# Mutating a minibinder against S-adenosylmethionine decarboxylase proenzyme

The target was S-adenosylmethionine decarboxylase proenzyme from Alteromonadaceae.

Target sequence: MRLVSQQASVKGKHLLINLYEAKHLTSCTYIEEQLERVVRLCGATLLDINIHSFGENQGVTGVAMLAESHISIHTWPENGFAAIDVFMCGDCDPENAVAPLEAAFEAKRIEVTCIHRGTVGNSEKALK

Starting binder sequence: NKKEKIKELIDELRELAEKKYKGNPKRAEIYISSLRRIARRVEKDEELMEDALEFLERFAEMLQ

Backbone model:
């Protein structure tokens, strides 16, 4: 019995999110809270989170380590810009991160790129 | 209750997004799709209700 060919499957989705003219880019506590909420809304599992400030009123860099991969953020408050990675595998909805992050940081413009990681080929359709 | 409030907010936000982005239906669809997926997760996991409310209230402020 041959396998019926299926559409290509992927191991994970990696969203690259650019937030422009954003606010609230200097508070480690706020950023941590928002990343934790996004993890839950995406259906992912938080293992650890570390947010580092570069100084008073300066940018922040952070990583949320997930069972399903990670979320990272780096902010440039002087430019109103944040770069966010949302990488998730399994039964998660990484796209659920987009609107909540846009709203939490009051970004006036957002760019989202989705990259599929680990695309595997399909078997040919079953031969009978 | 919170579940009913979430449903009302999602309905309101869908209409606000369609109105605000009437000239850009692809962007409106992105927001509506996100609202739908979050609603489905909340239906299956009520522990998400507070997170959903926080997001929805902020999103409403953004769309106004």
């Amino acid at each position: 019995m041959r396998l019926v060919s299926q559409q290509a499957s992927v191991k994970g989705k990696h969203l690259l999110i650019n937030l422009y003219e954003a606010k609230h880019l200097t508070s480690c506590t706020y950023i941590e809270e928002q990343l934790e909420r996004v993890v839950r809304l995406c259906g992912a599992t938080l293992l650890d989170i570390n947010i580092h400030s570069f100084g008073e009123n300066q940018g922040v860099t952070g990583v949320a380590m997930l069972a399903e991969s990670h979320i990272s953020i780096h902010t440039w408050p002087e430019n109103g810009f944040a770069a966010i990675d949302v990488f998730m595998c399994g039964d998660c909805d990484p796209e659920n991160a987009v609107a909540p992050l846009e709203a939490a940081f009051e970004a006036k413009r957002i760019e989202v790129t989705c990259i599929h990681r680990g695309t595997v080929g399909n078997s040919e359709k079953a031969l009978k | 209750n919170k579940k009913e409030k979430i449903k009302e907010l999602i309905d309101e936000l869908r209409e606000l997004a369609e109105k605000k982005y009437k000239g850009n239906p692809k962007r409106a669809e992105i927001y509506i799709s996100s609202l739908r997926r979050i609603a489905r997760r909340v239906e299956k996991d009520e522990e998400l209700m507070e997170d959903a409310l926080e997001f929805l209230e902020r999103f409403a402020e953004m769309l106004q």

Every structure here, and every gain, loss or lack of change in binding, was computed rather than measured.

## Design 1: F to I at position 55

With F to I at position 55, in the binder's third helix, computed binding went down sharply. F55 had rested against target A99 and P100, whereas the isoleucine variant could not be placed with confidence. A shorter, branched side chain probably could not cover that nonpolar patch as the flat ring did.

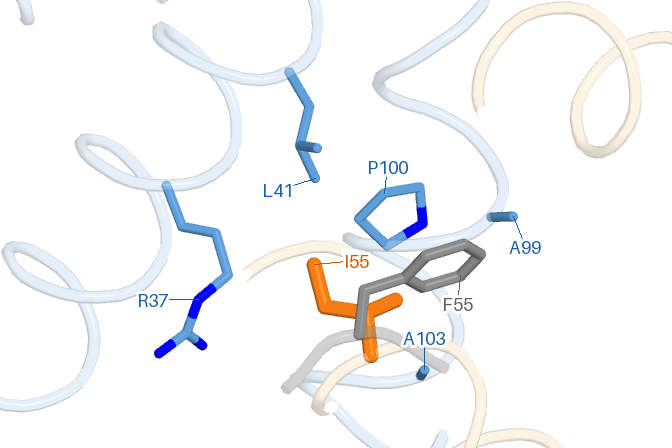
F to I at position 55 near target L41, A99 and P100, with the old side chain gray, the new one orange and target residues blue. These views use one predicted model apiece and draw its polar contacts as dashes; the description keeps to bonds found in a majority of the models.

## Design 2: E to Q at position 54

Changing E to Q at position 54 left predicted affinity about the same. Glutamine lay against target R37 just as glutamate had, suggesting that this contact did not need a negative charge. The starting binder remained the parent.

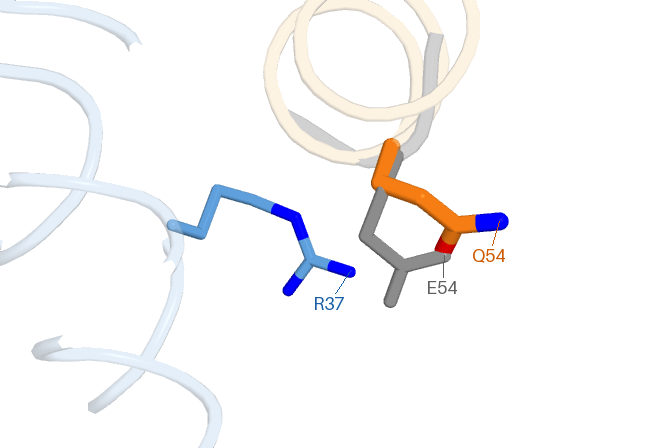
E to Q at position 54, beside target R37.

## Design 3: F to L at position 55

The mutation F to L at position 55 was predicted to diminish binding greatly. The ring's contacts with target A99 and P100 again gave way to an uncertain binding mode. Leucine is also hydrophobic, so the site seemed to need phenylalanine's size or shape as well.

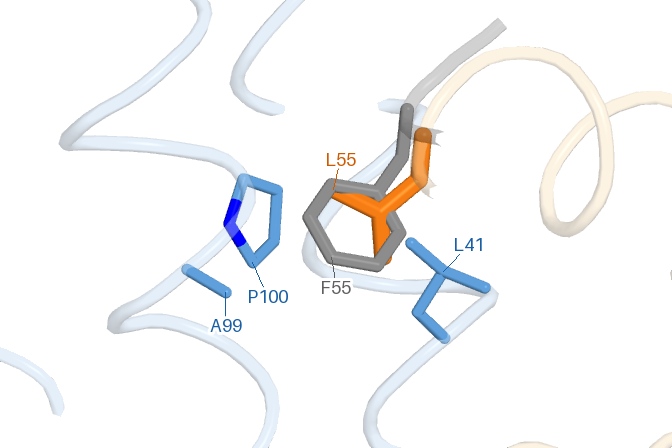
F to L at position 55, with target L41, A99 and P100.

## Design 4: R to I at position 41

After R to I at position 41, in the second helix, the modelled interface deteriorated badly. The arginine had reached the target's loops, lying against C42 and G43, hydrogen-bonding to the D91 backbone and forming a salt bridge with D93. Isoleucine, short and uncharged, only grazed target L41 and G43, which likely explained the loss.

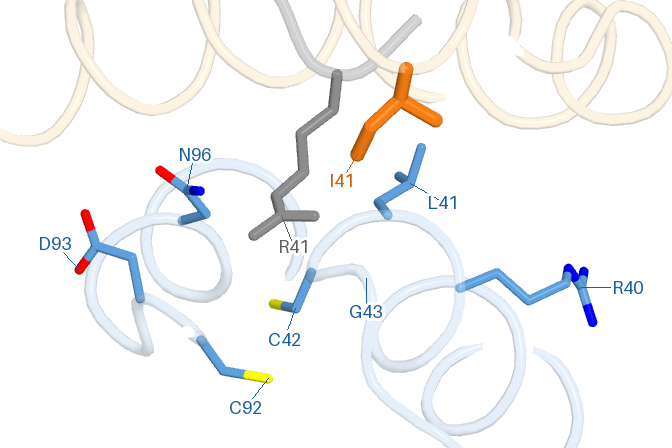
R to I at position 41, near target L41, C42, G43 and D93.

## Design 5: R to Y at position 37 and F to N at position 55

Combining R to Y at position 37 with F to N at position 55 gave much lower predicted affinity. Binder residue 37 left target D93 for C42 and N96, hydrogen-bonding to the C42 backbone. N55 touched target L41 and bonded to the P100 backbone, but lost A99. Removing the ring at 55 was a plausible cause, though the two effects could not be separated.

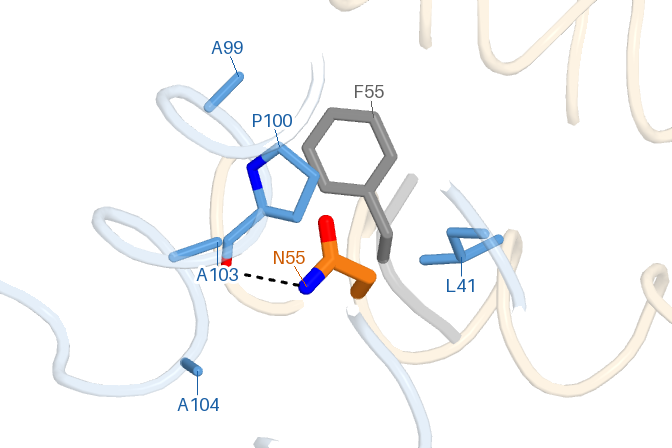
F to N at position 55, among target L41, A99, P100 and A103.

## Design 6: S to H at position 34

Computed binding fell steeply with S to H at position 34. This second-helix serine had lightly brushed target E95, N96 and A99, while histidine only skimmed N96. The bulky ring may have fitted poorly so close to the target helix, although the contacts did not establish that.

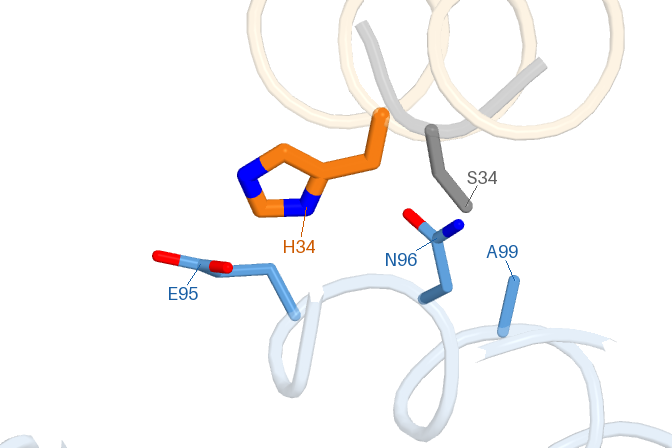
S to H at position 34, facing target E95, N96 and A99.

## Design 7: R to N at position 37 and E to D at position 50

Together, R to N at position 37 and E to D at position 50 were predicted to boost binding. Where arginine had lain against target D93, the compact asparagine met N96 and hydrogen-bonded to the L41 backbone. Binder I38 and F55 also gained contact with target L41, while binder R41 lost its bond to D91. Residue 50 made no lasting target contact in either form, but neither mutation was tested alone. Both were carried into the new parent.

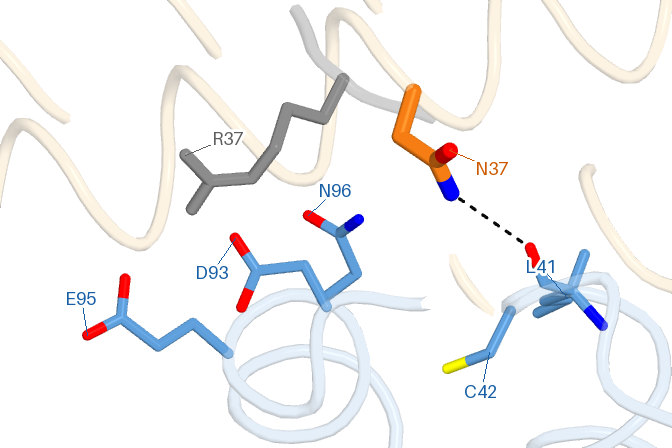
R to N at position 37, with target L41, D93 and N96.

## Design 8: R to Y at position 58

With R to Y at position 58, the design was far inferior by the score. In the parent, this third-helix arginine hydrogen-bonded to target Y30, touched A103 and formed a salt bridge with E106. Tyrosine lay against A103 and E106 without either polar interaction. A rigid, neutral ring apparently suited this spot less than a flexible, positive chain.

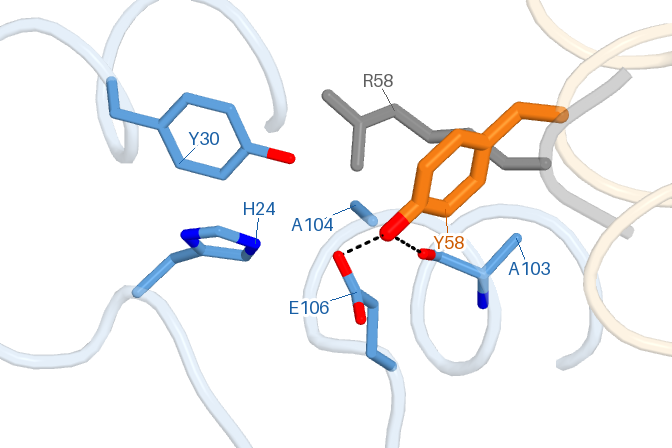
R to Y at position 58, near target Y30, A103 and E106.

## Design 9: S to Q at position 34 and F to Y at position 59

Predicted affinity was much lower with S to Q at position 34 and F to Y at position 59. The parent's S34 hydrogen-bonded to the target N96 backbone; glutamine bonded instead to the backbones of V98 and A99. Y59 kept the phenylalanine's contacts with target A99 and A103 and added E102. These new contacts did not explain the decline, and neither mutation could be singled out.

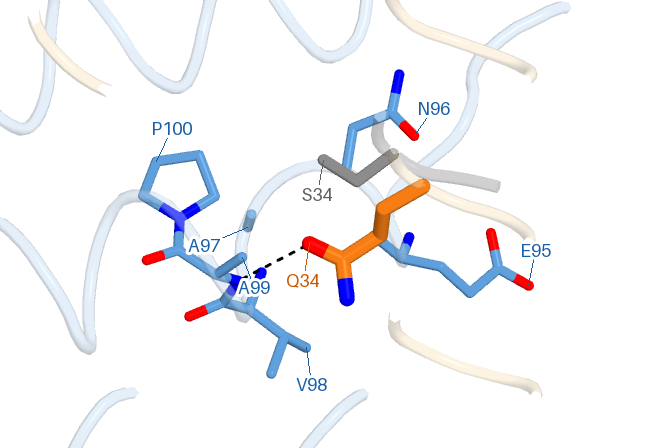
S to Q at position 34, alongside target E95, N96, V98 and A99.

## Design 10: S to N at position 34

Computed binding went down with S to N at position 34. The hydrogen bond moved from the backbone of target N96 to that of A99, and binder Y31 lost its contact with A99. Every replacement tried here was larger than serine, so limited room was a reasonable inference.

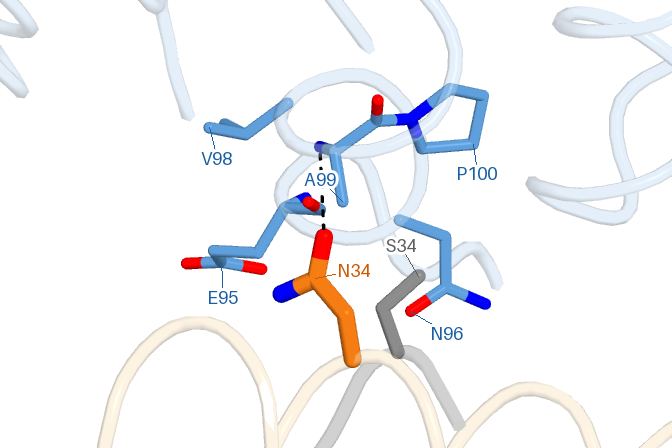
S to N at position 34, next to target N96 and A99.

## Design 11: R to K at position 58

The swap of R to K at position 58 left computed binding essentially unchanged. Lysine kept the contact with target A103 but lost those with Y30 and E106, so the arginine's specific bonds appeared dispensable. A long, positive side chain near this acidic surface may have been enough. The parent kept R58.

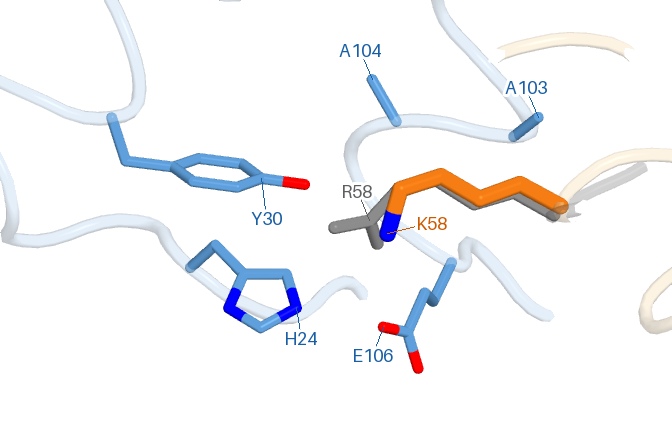
R to K at position 58, with target Y30, A103 and E106.

## Design 12: N to I at position 37 and F to I at position 55

The modelled interface deteriorated severely with N to I at position 37 and F to I at position 55. I37 still touched target N96, but its side chain could not bond to the L41 backbone. I55 kept target P100 and A103 and gained R37, while losing L41 and A99. The mutation at 55 had been damaging alone in the starting binder and probably contributed here.

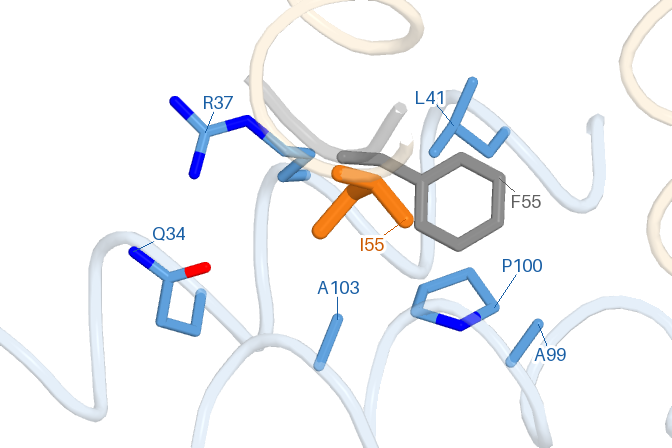
F to I at position 55, among target R37, L41, A99, P100 and A103.

## Design 13: M to E at position 62

Changing M to E at position 62 was predicted to diminish binding substantially. Near the end of the third helix, methionine had spread across target E102, A103, E106 and A107. Glutamate gave up that packing and brought a negative charge close to E106, where repulsion probably added to the cost.

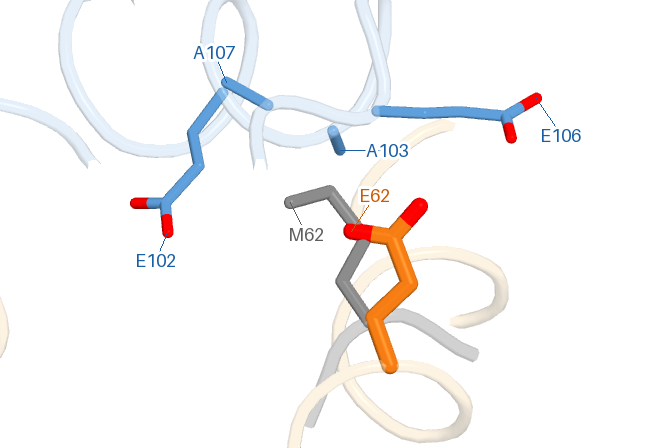
M to E at position 62, near target E102, A103, E106 and A107.

## Design 14: D to T at position 51

For D to T at position 51, predicted affinity was far lower. The third-helix aspartate had formed salt bridges with target R37 and R40, whereas neutral threonine kept only the contact with L41. These arginines appeared to need an acidic partner at this position.

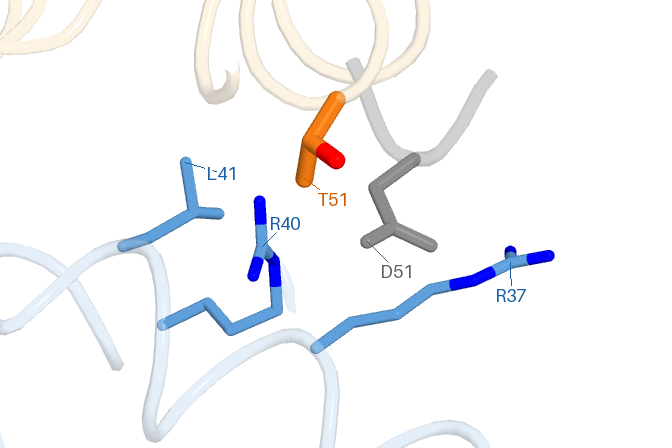
D to T at position 51, facing target R37, R40 and L41.

## Design 15: R to L at position 58 and M to R at position 62

Pairing R to L at position 58 with M to R at position 62 made the design inferior by the score. Leucine lost target Y30 and E106 and scarcely reached A103. R62 kept much of the methionine's packing, formed a salt bridge with target E102 and hydrogen-bonded to the A107 backbone. Losing length and charge at 58 may have outweighed those gains, but neither mutation was tested alone.

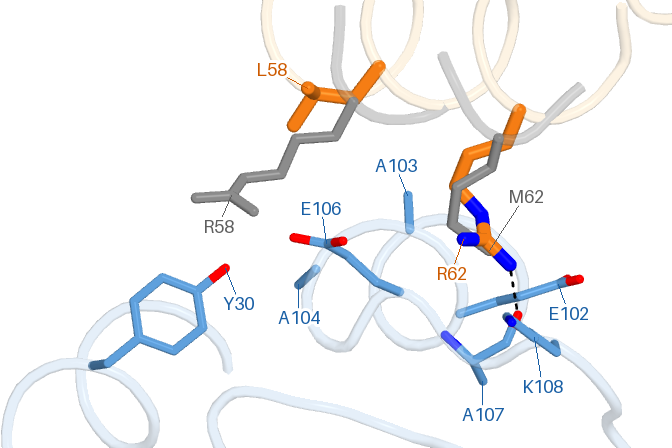
R to L at position 58 and M to R at position 62, with target Y30, E102, A103, E106 and A107.

## Design 16: I to F at position 30

With I to F at position 30, the modelled interface improved, and the mutation was kept. This second-helix isoleucine had touched target V98; phenylalanine covered E95 too, probably burying more of the target helix. Binder N37 shifted to target D93 and lost its bond to the L41 backbone. The same shift had accompanied several declines, so it was unlikely to explain them by itself.

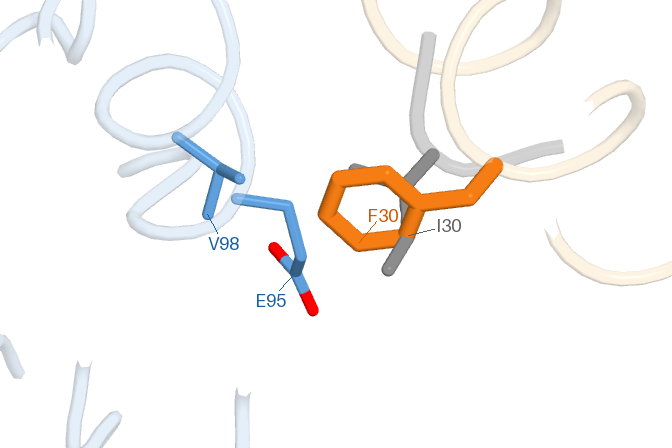
I to F at position 30, against target E95 and V98.

## The final design and what the target wants

Design 16 was the best overall, carrying I to F at position 30, R to N at position 37 and E to D at position 50. Its predicted affinity was much higher than that of the starting binder, and its interface was modelled with confidence.

Final binder sequence: NKKEKIKELIDELRELAEKKYKGNPKRAEFYISSLRNIARRVEKDEELMDDALEFLERFAEMLQ

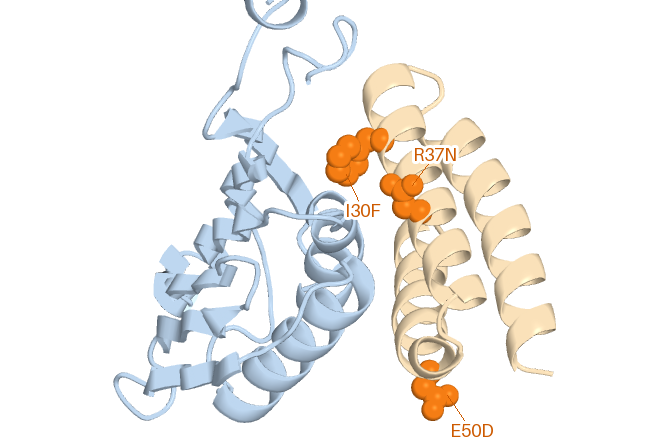
The final complex, with the target pale blue, the binder pale orange and the side chains that differ from the start as orange spheres.

The predictions favored aromatic rings against the target helix running from E95 to A104: binder F55 over A99 and P100, and F30 over E95 and V98. Binder Y31 and F59 also covered A99, though neither was varied alone. Serine was preferred at 34, and the compact N37 was favored only as tested, together with D50.

They also favored matched charges, with binder D51 facing target R37 and R40, and binder R41 reaching target D93 and the D91 backbone. Position 58 accepted arginine or lysine, 54 accepted glutamate or glutamine, and methionine did best at 62. The changes to avoid, by these predictions, were losing the ring at 55, enlarging residue 34, removing the charge at 41, 51 or 58, and placing an acid at 62 beside target E106.